Side-chain swaps in a nanobody against a NIPSNAP domain-containing protein

The starting design is a 120-residue nanobody that has no reliably predicted position on its target, a NIPSNAP domain-containing protein. Every structure and outcome here is computed by a prediction model, and none is measured at the bench.

The target sequence: MIYELRIYDTLPGRLPALNERFANHTVGFFKKHNINVVGFWTEDIGTSNRLVYMLGYDSLADREAKWSAFQADPGWHKVRAESEVDGPINALVRNMILRPTDYSPMQ

The starting nanobody: EVQLLESGGGEVQPGGSLRLSCAASGFTISNYEMSWYRQAPGKQREWVSEISISGETMYAESVKGRFTISRDNAKNTLYLQMSSLRAEDTAVYYCAKIPNDDDDNYAVHWGQGTLVTVKP

This is the structural model for those sequences.
Amino acid sequence: MIYELRIYDTLPGRLPALNERFANHTVGFFKKHNINVVGFWTEDIGTSNRLVYMLGYDSLADREAKWSAFQADPGWHKVRAESEVDGPINALVRNMILRPTDYSPMQ
Amino acid sequence: EVQLLESGGGEVQPGGSLRLSCAASGFTISNYEMSWYRQAPGKQREWVSEISISGETMYAESVKGRFTISRDNAKNTLYLQMSSLRAEDTAVYYCAKIPNDDDDNYAVHWGQGTLVTVKP
Repeated sequence: MIYELRIYDTLPGRLPALNERFANHTVGFFKKHNINVVGFWTEDIGTSNRLVYMLGYDSLADREAKWSAFQADPGWHKVRAESEVDGPINALVRNMILRPTDYSPMQ
Repeated sequence: EVQLLESGGGEVQPGGSLRLSCAASGFTISNYEMSWYRQAPGKQREWVSEISISGETMYAESVKGRFTISRDNAKNTLYLQMSSLRAEDTAVYYCAKIPNDDDDNYAVHWGQGTLVTVKP
């Protein structure tokens, strides 16, 4: 299995809006598109105004199929626009695709 | 490579109007959510308006009914029509390209800003 770590730095004061969108909508779209969610975290030590989460896929081809379907979903586009009626949420989106080492407990 | 060049700022009397332009290069503006921000002296940068990919427009409460955001996709240019200007609208105005949640390794891109001064 491969994993994707995604890190969103929000604009000042916008983390509550990001968490609301994820809890009420984004997670539902991940389920709709069969995207495996490993977890969602905020940082007790680290950077404020940041959401960290991890997804799992069978392969890069699996990610491409599922993520592309999610990206193209008109329902998702509508929810994103509605969540930003008080302005944009994210300032920086970072991601990385990760392959487990042989010693990793999570394979 | 991504560039945002604001223009149209200047000095105006209270109640006056200005039209700001943001010429974009290095990307197609209709593929992204685009915003206007402003920063008054000694204040934090604040959101003013946004146009979504589908063309839906959104406004901060302080400018609703007075400002209109639009875009011209043929010219790859974002606009802010400002009317009924007040002293409190005095600020440097910035055009911004907003990252999508589904982007890979992408940050907000800011323009250089254009100064709007409303005389007291």

Residues are numbered sequentially along each chain, not by an antibody scheme. Each mutant is made from, and compared with, the working design, meaning the best so far.

What do leucine in place of Ile98 and arginine in place of Asp104 do? Together they are expected to hurt. Both lie in CDR3, the nanobody's third binding loop, but neither design docks convincingly, so contacts cannot say why.

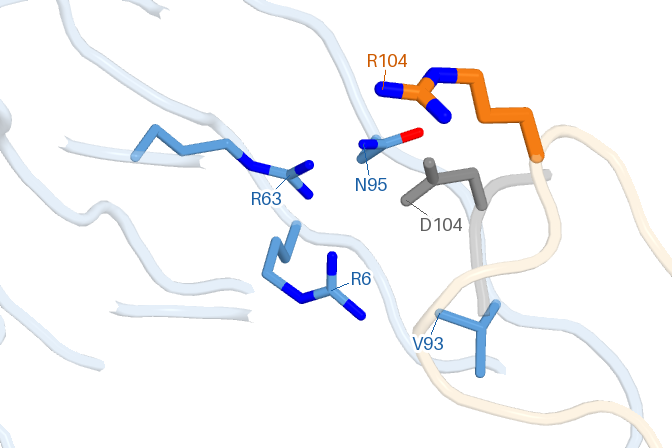
Arginine in place of Asp104 near target Arg6, Arg63, Val93 and Asn95, with the old side chain gray, the new one orange and target residues blue. The close-ups each come from a single predicted structure, whose polar contacts are dashed; some don't hold up in repeat predictions, and the text doesn't count them.

What about leucine in place of Asp104, alone? The modelled interface deteriorates. The swap trades a negative charge for a hydrophobic group, but the nanobody's placement remains too uncertain to interpret.

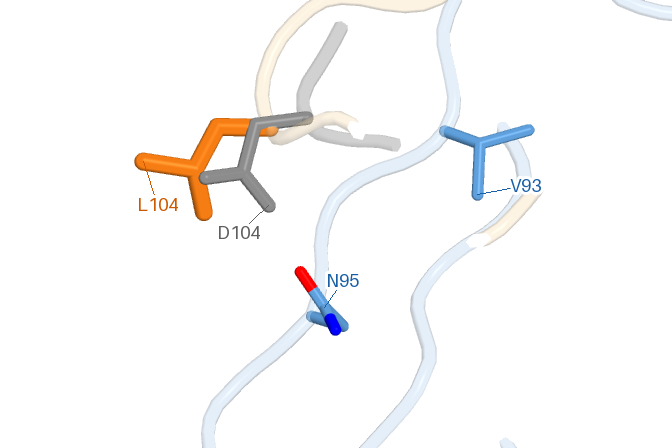
Leucine in place of Asp104 near target Val93 and Asn95, with the old binder laid onto the new pose.

How does leucine in place of Asn105 fare? It is expected to hurt. This CDR3 side chain loses its ability to hydrogen-bond, though without a settled pose no lost partner can be named.

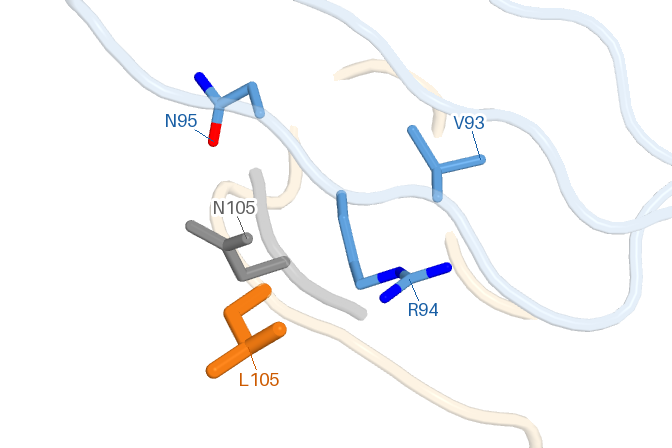
Leucine in place of Asn105 near target Val93, Arg94 and Asn95.

What comes of tyrosine in place of Glu33 with phenylalanine in place of Met58? The modelled interface improves, and this mutant becomes the working design. The nanobody now takes a definite position, with Tyr33 in CDR1 against the target's Arg80 and Phe58 in CDR2 against its Val85. Aromatic rings offer broad packing surfaces that plausibly suit this patch, although the comparison cannot divide the credit.

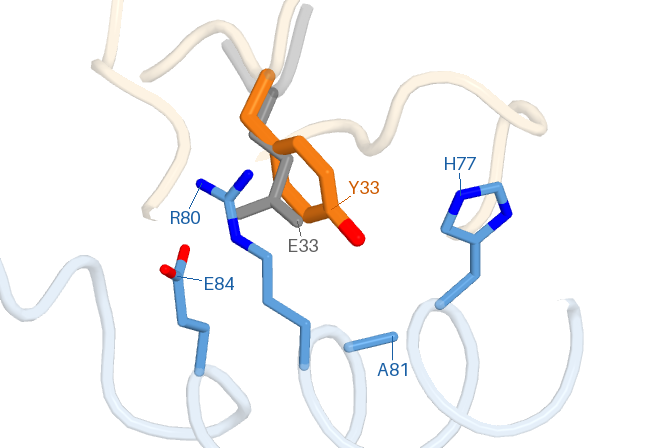
Tyrosine in place of Glu33 near target His77, Arg80, Ala81 and Glu84.

What happens with leucine in place of Phe58? The modelled interface deteriorates sharply. The ring that rested on target Val85 is gone, and the pose becomes uncertain again. Since both leucine and methionine here go with unreliable docking, the position seems to need more than hydrophobicity, perhaps a flat, rigid ring.

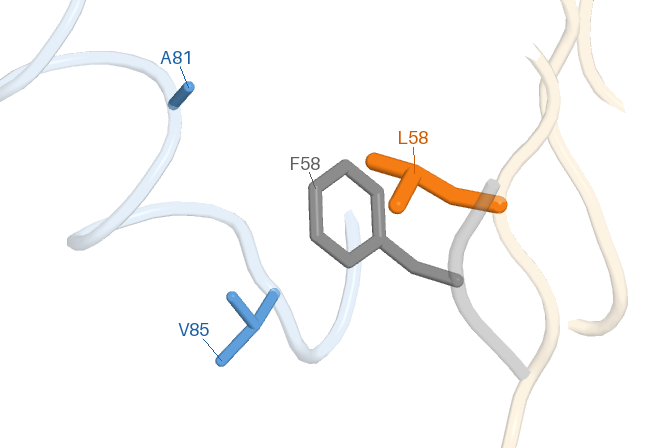
Leucine in place of Phe58 near target Ala81 and Val85.

What does aspartate in place of Tyr106 do? It is expected to help greatly, and it joins Tyr33 and Phe58 in the working design. Either residue makes a backbone-to-backbone hydrogen bond with target Val93, so the direct contact does not explain the gain. Elsewhere in CDR3, Pro99 now touches target Val93 and Asp102 hydrogen-bonds to target Trp76, while Asp104 gives up a salt bridge to target Arg6. Shedding the bulky ring may let the loop settle differently.

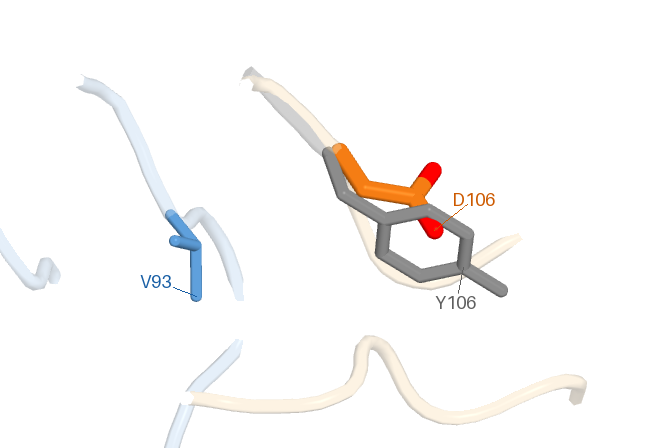
Aspartate in place of Tyr106 near target Val93.

How do serine in place of Ile98 and glutamate in place of Asn100 fare? They are expected to hurt badly. Serine only grazes target Pro88, against which isoleucine sat. Glutamate turns a hydrogen bond with target Arg80 into a salt bridge, yet the binder's Tyr33 leaves target Glu84 and its Asp102 loses target Trp76. Lost packing or another charge in an already acidic loop could be responsible.

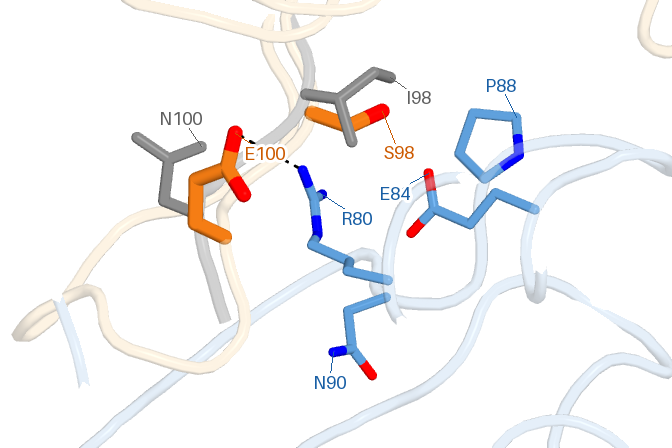
Glutamate in place of Asn100 and serine in place of Ile98 near target Arg80, Glu84, Pro88 and Asn90.

What follows from aspartate in place of Asn105 with asparagine in place of Asp106? The modelled interface deteriorates greatly. Position 106 keeps its backbone bond to target Val93, but position 105 loses its own, along with the side-chain bond to target Asn95. Aspartate lacks asparagine's hydrogen-bond donor, which may matter here, though the swaps are not tested separately.

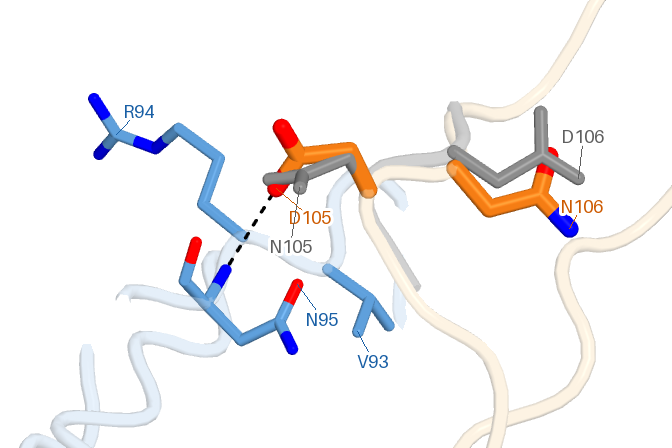
Aspartate in place of Asn105 and asparagine in place of Asp106 near target Val93, Arg94 and Asn95.

What about leucine in place of Val108? The modelled interface is essentially unchanged, and the working design keeps valine. At this end of CDR3, both residues touch target Ala91 and bond to its backbone. Leucine also reaches target Leu11, to no evident benefit.

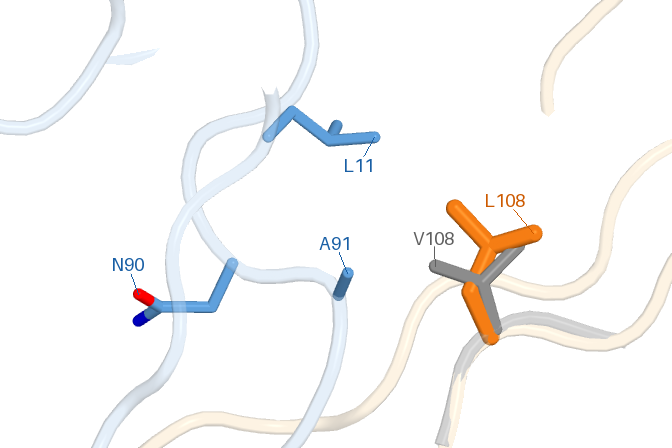
Leucine in place of Val108 near target Leu11, Asn90 and Ala91.

What is the effect of phenylalanine in place of Asp101? The swap is expected to hurt. Aspartate forms salt bridges with the target's Arg21 and Arg80 and a hydrogen bond with its Asn90. The ring exchanges these for packing against target Phe22, Thr26, Phe70 and Trp76. Despite the pocket's aromatic lining, pairing with its arginines appears to count for more.

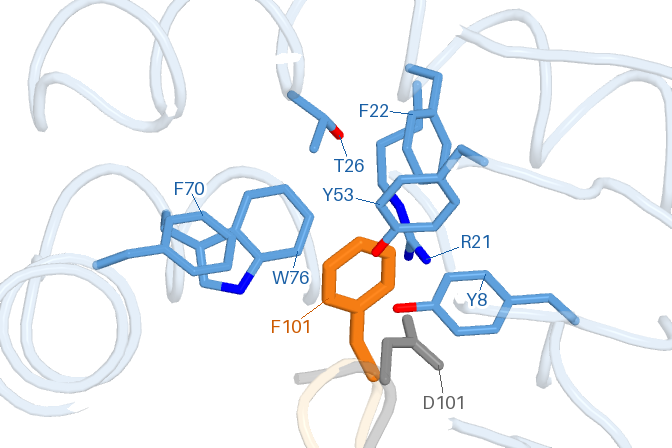
Phenylalanine in place of Asp101 near target Tyr8, Arg21, Phe22, Phe70 and Trp76.

What do lysine in place of Phe58 and aspartate in place of Asn105 do? The modelled interface deteriorates severely. No dependable pose remains, where before Phe58 covered target Ala81 and Val85 and Asn105 bonded to target Val93 and Asn95. A charged lysine probably suits that nonpolar patch poorly, but either swap could contribute.

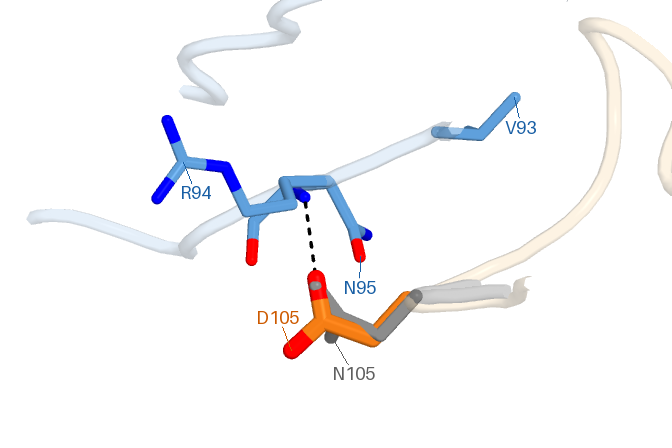
Aspartate in place of Asn105 near target Val93, Arg94 and Asn95.

How does leucine in place of Asn105 fare in the present working design? It is again expected to hurt, and now the contacts suggest why. Leucine merely leans on target Arg94, giving up all of asparagine's hydrogen bonds to target Val93 and Asn95. The amide apparently helps align the loop along this strand.

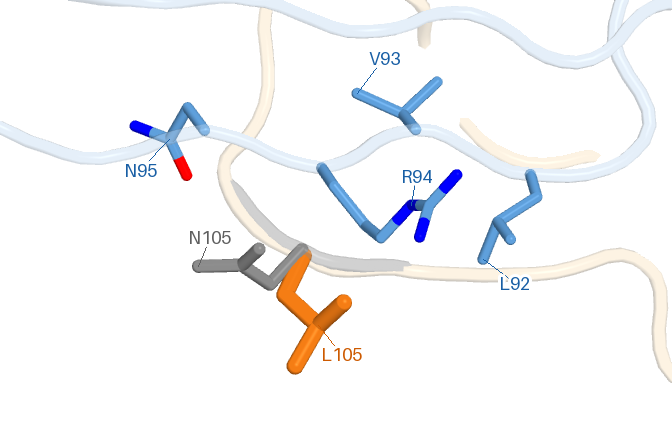
Leucine in place of Asn105 near target Leu92, Val93, Arg94 and Asn95.

What happens with tryptophan in place of Ser35? The modelled interface deteriorates markedly. This CDR1 serine hardly reaches target Pro88, whereas tryptophan presses against it. However, the binder's Tyr37 and Glu50 both lose that proline, suggesting that the large ring displaces its neighbours.

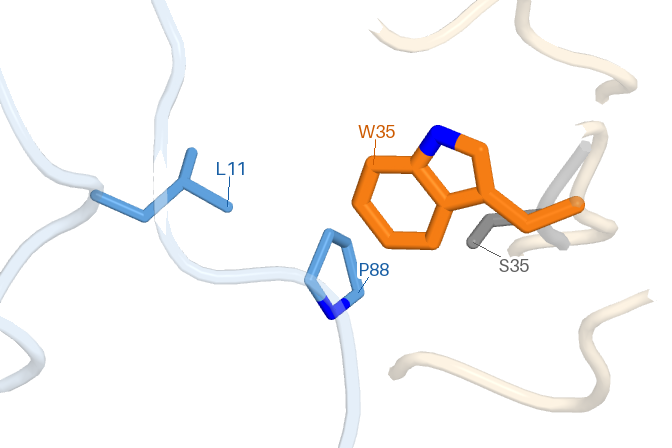
Tryptophan in place of Ser35 near target Leu11 and Pro88.

What comes of glutamate in place of Asp101? It is expected to hurt. Glutamate keeps the charge, the salt bridge to target Arg21 and the hydrogen bond to target Asn90, but misses target Arg80. The shorter acid seems better placed to engage both arginines.

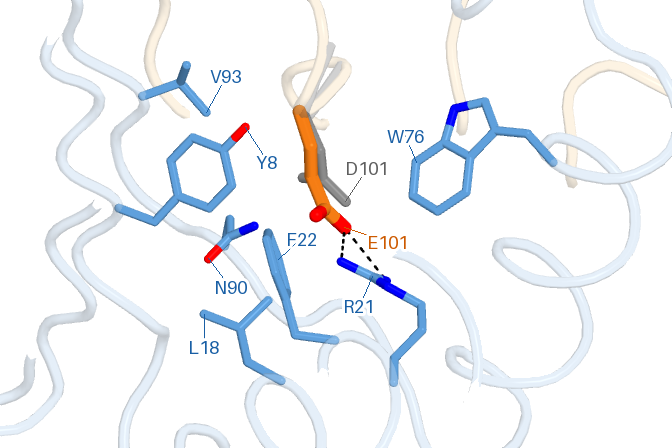
Glutamate in place of Asp101 near target Tyr8, Arg21, Trp76 and Asn90.

What about glycine in place of Asp104 with aspartate in place of Asn105? The modelled interface deteriorates steeply. Glycine forfeits the salt bridge to target Arg63, and position 105 trades its hydrogen bonds for contact with target Arg94. The binder's Asp101 also loses its bridge to target Arg21 and its backbone bonds to target Arg6 and Tyr8, so the pair seems to disturb the wider loop.

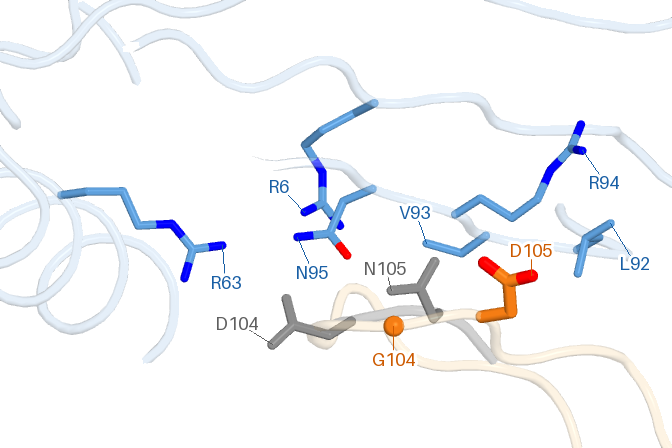
Glycine in place of Asp104 and aspartate in place of Asn105 near target Arg6, Arg63, Arg94 and Asn95.

What does tyrosine in place of Asn100 do? It is expected to hurt a great deal. A hydrogen bond to target Arg80 gives way to simple packing, while Tyr33 and Phe58 on the binder lose contacts with target Ala81 and Glu84. The added bulk may push those rings away from the helix.

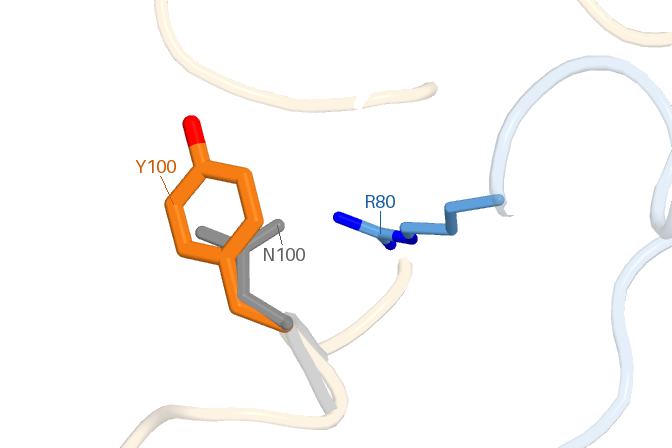
Tyrosine in place of Asn100 near target Arg80.

How do tyrosine in place of Glu50 and tryptophan in place of Asp106 fare? The modelled interface deteriorates greatly, despite new contacts. Tyr50 in CDR2 removes a negative charge beside target Glu84 and bonds to the target backbone, while Trp106 lies against target Asn90, Ala91 and Val93. But the binder's Tyr33 loses its hold on target Ala81 and Glu84, so one or both larger residues may unseat it.

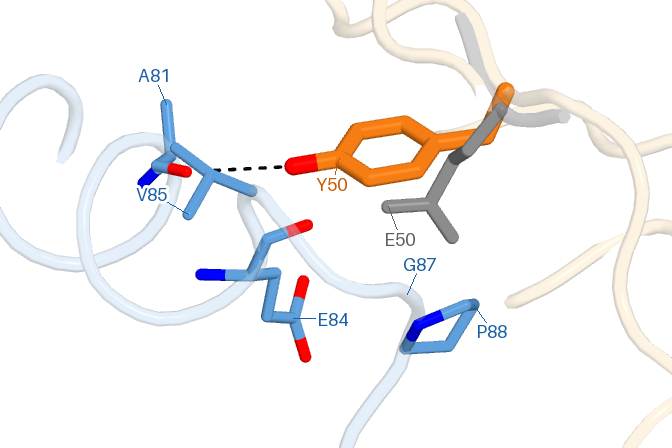
Tyrosine in place of Glu50 near target Ala81, Glu84, Gly87 and Pro88.

What follows from glutamate in place of Tyr33 with tyrosine in place of Asp101? The pair is expected to hurt severely. Glu33 abandons the packing on the target helix and brings a like charge near its Glu84. Tyr101 packs into the pocket and hydrogen-bonds to target Arg21, but cannot form salt bridges. Both losses plausibly contribute.

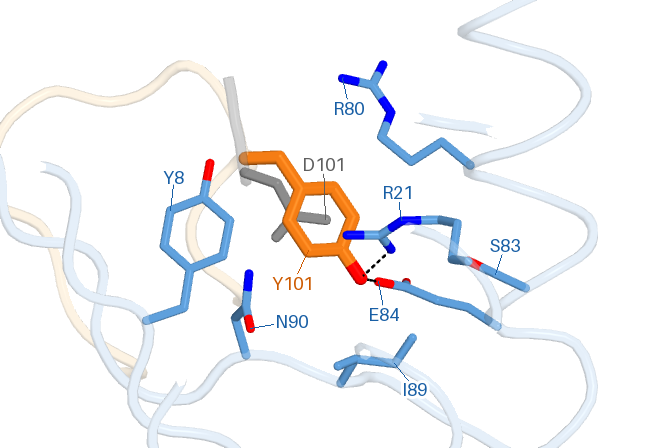
Tyrosine in place of Asp101 near target Tyr8, Arg21, Arg80 and Asn90.

The best design overall carries tyrosine in place of Glu33, phenylalanine in place of Met58 and aspartate in place of Tyr106. Its interface is predicted with confidence and ranks far above that of the start.

Its sequence: EVQLLESGGGEVQPGGSLRLSCAASGFTISNYYMSWYRQAPGKQREWVSEISISGETFYAESVKGRFTISRDNAKNTLYLQMSSLRAEDTAVYYCAKIPNDDDDNDAVHWGQGTLVTVKP

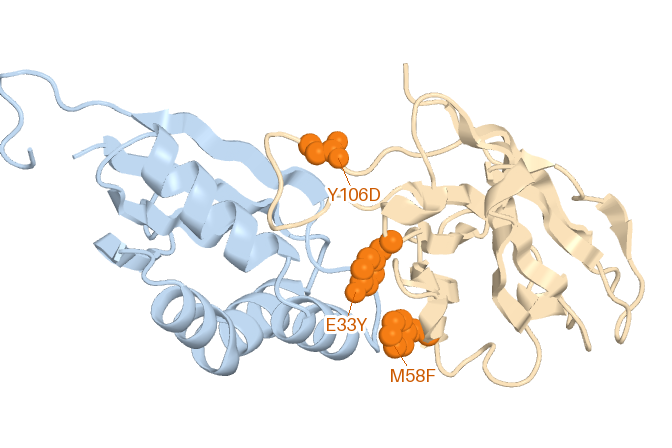
The whole final complex, with the target pale blue, the binder pale orange and the side chains that differ from the start as orange spheres.

Against this target, the predictions favor aromatic rings at binder positions 33 and 58, covering the target from Arg80 to Val85. Next to them, the binder's Tyr37, Trp47, Glu50 and Ile98 surround target Pro88, and a small residue at 35 appears to leave them room. In CDR3 they favor a compact hydrogen-bonding residue at 100, aspartate at 101 between target Arg21 and Arg80, and probably an acid at 104 facing target Arg63. Asparagine at 105 and aspartate at 106 suit the stretch that pairs with the target's strand at Val93, while 108 accepts valine or leucine.

The predictions disfavor leucine at binder positions 58 and 105, a longer or uncharged residue at 101, and large rings at 35, 100 and 106. On this surface, new packing is generally not expected to repay the loss of well-placed salt bridges, hydrogen bonds or a neighbour's contacts.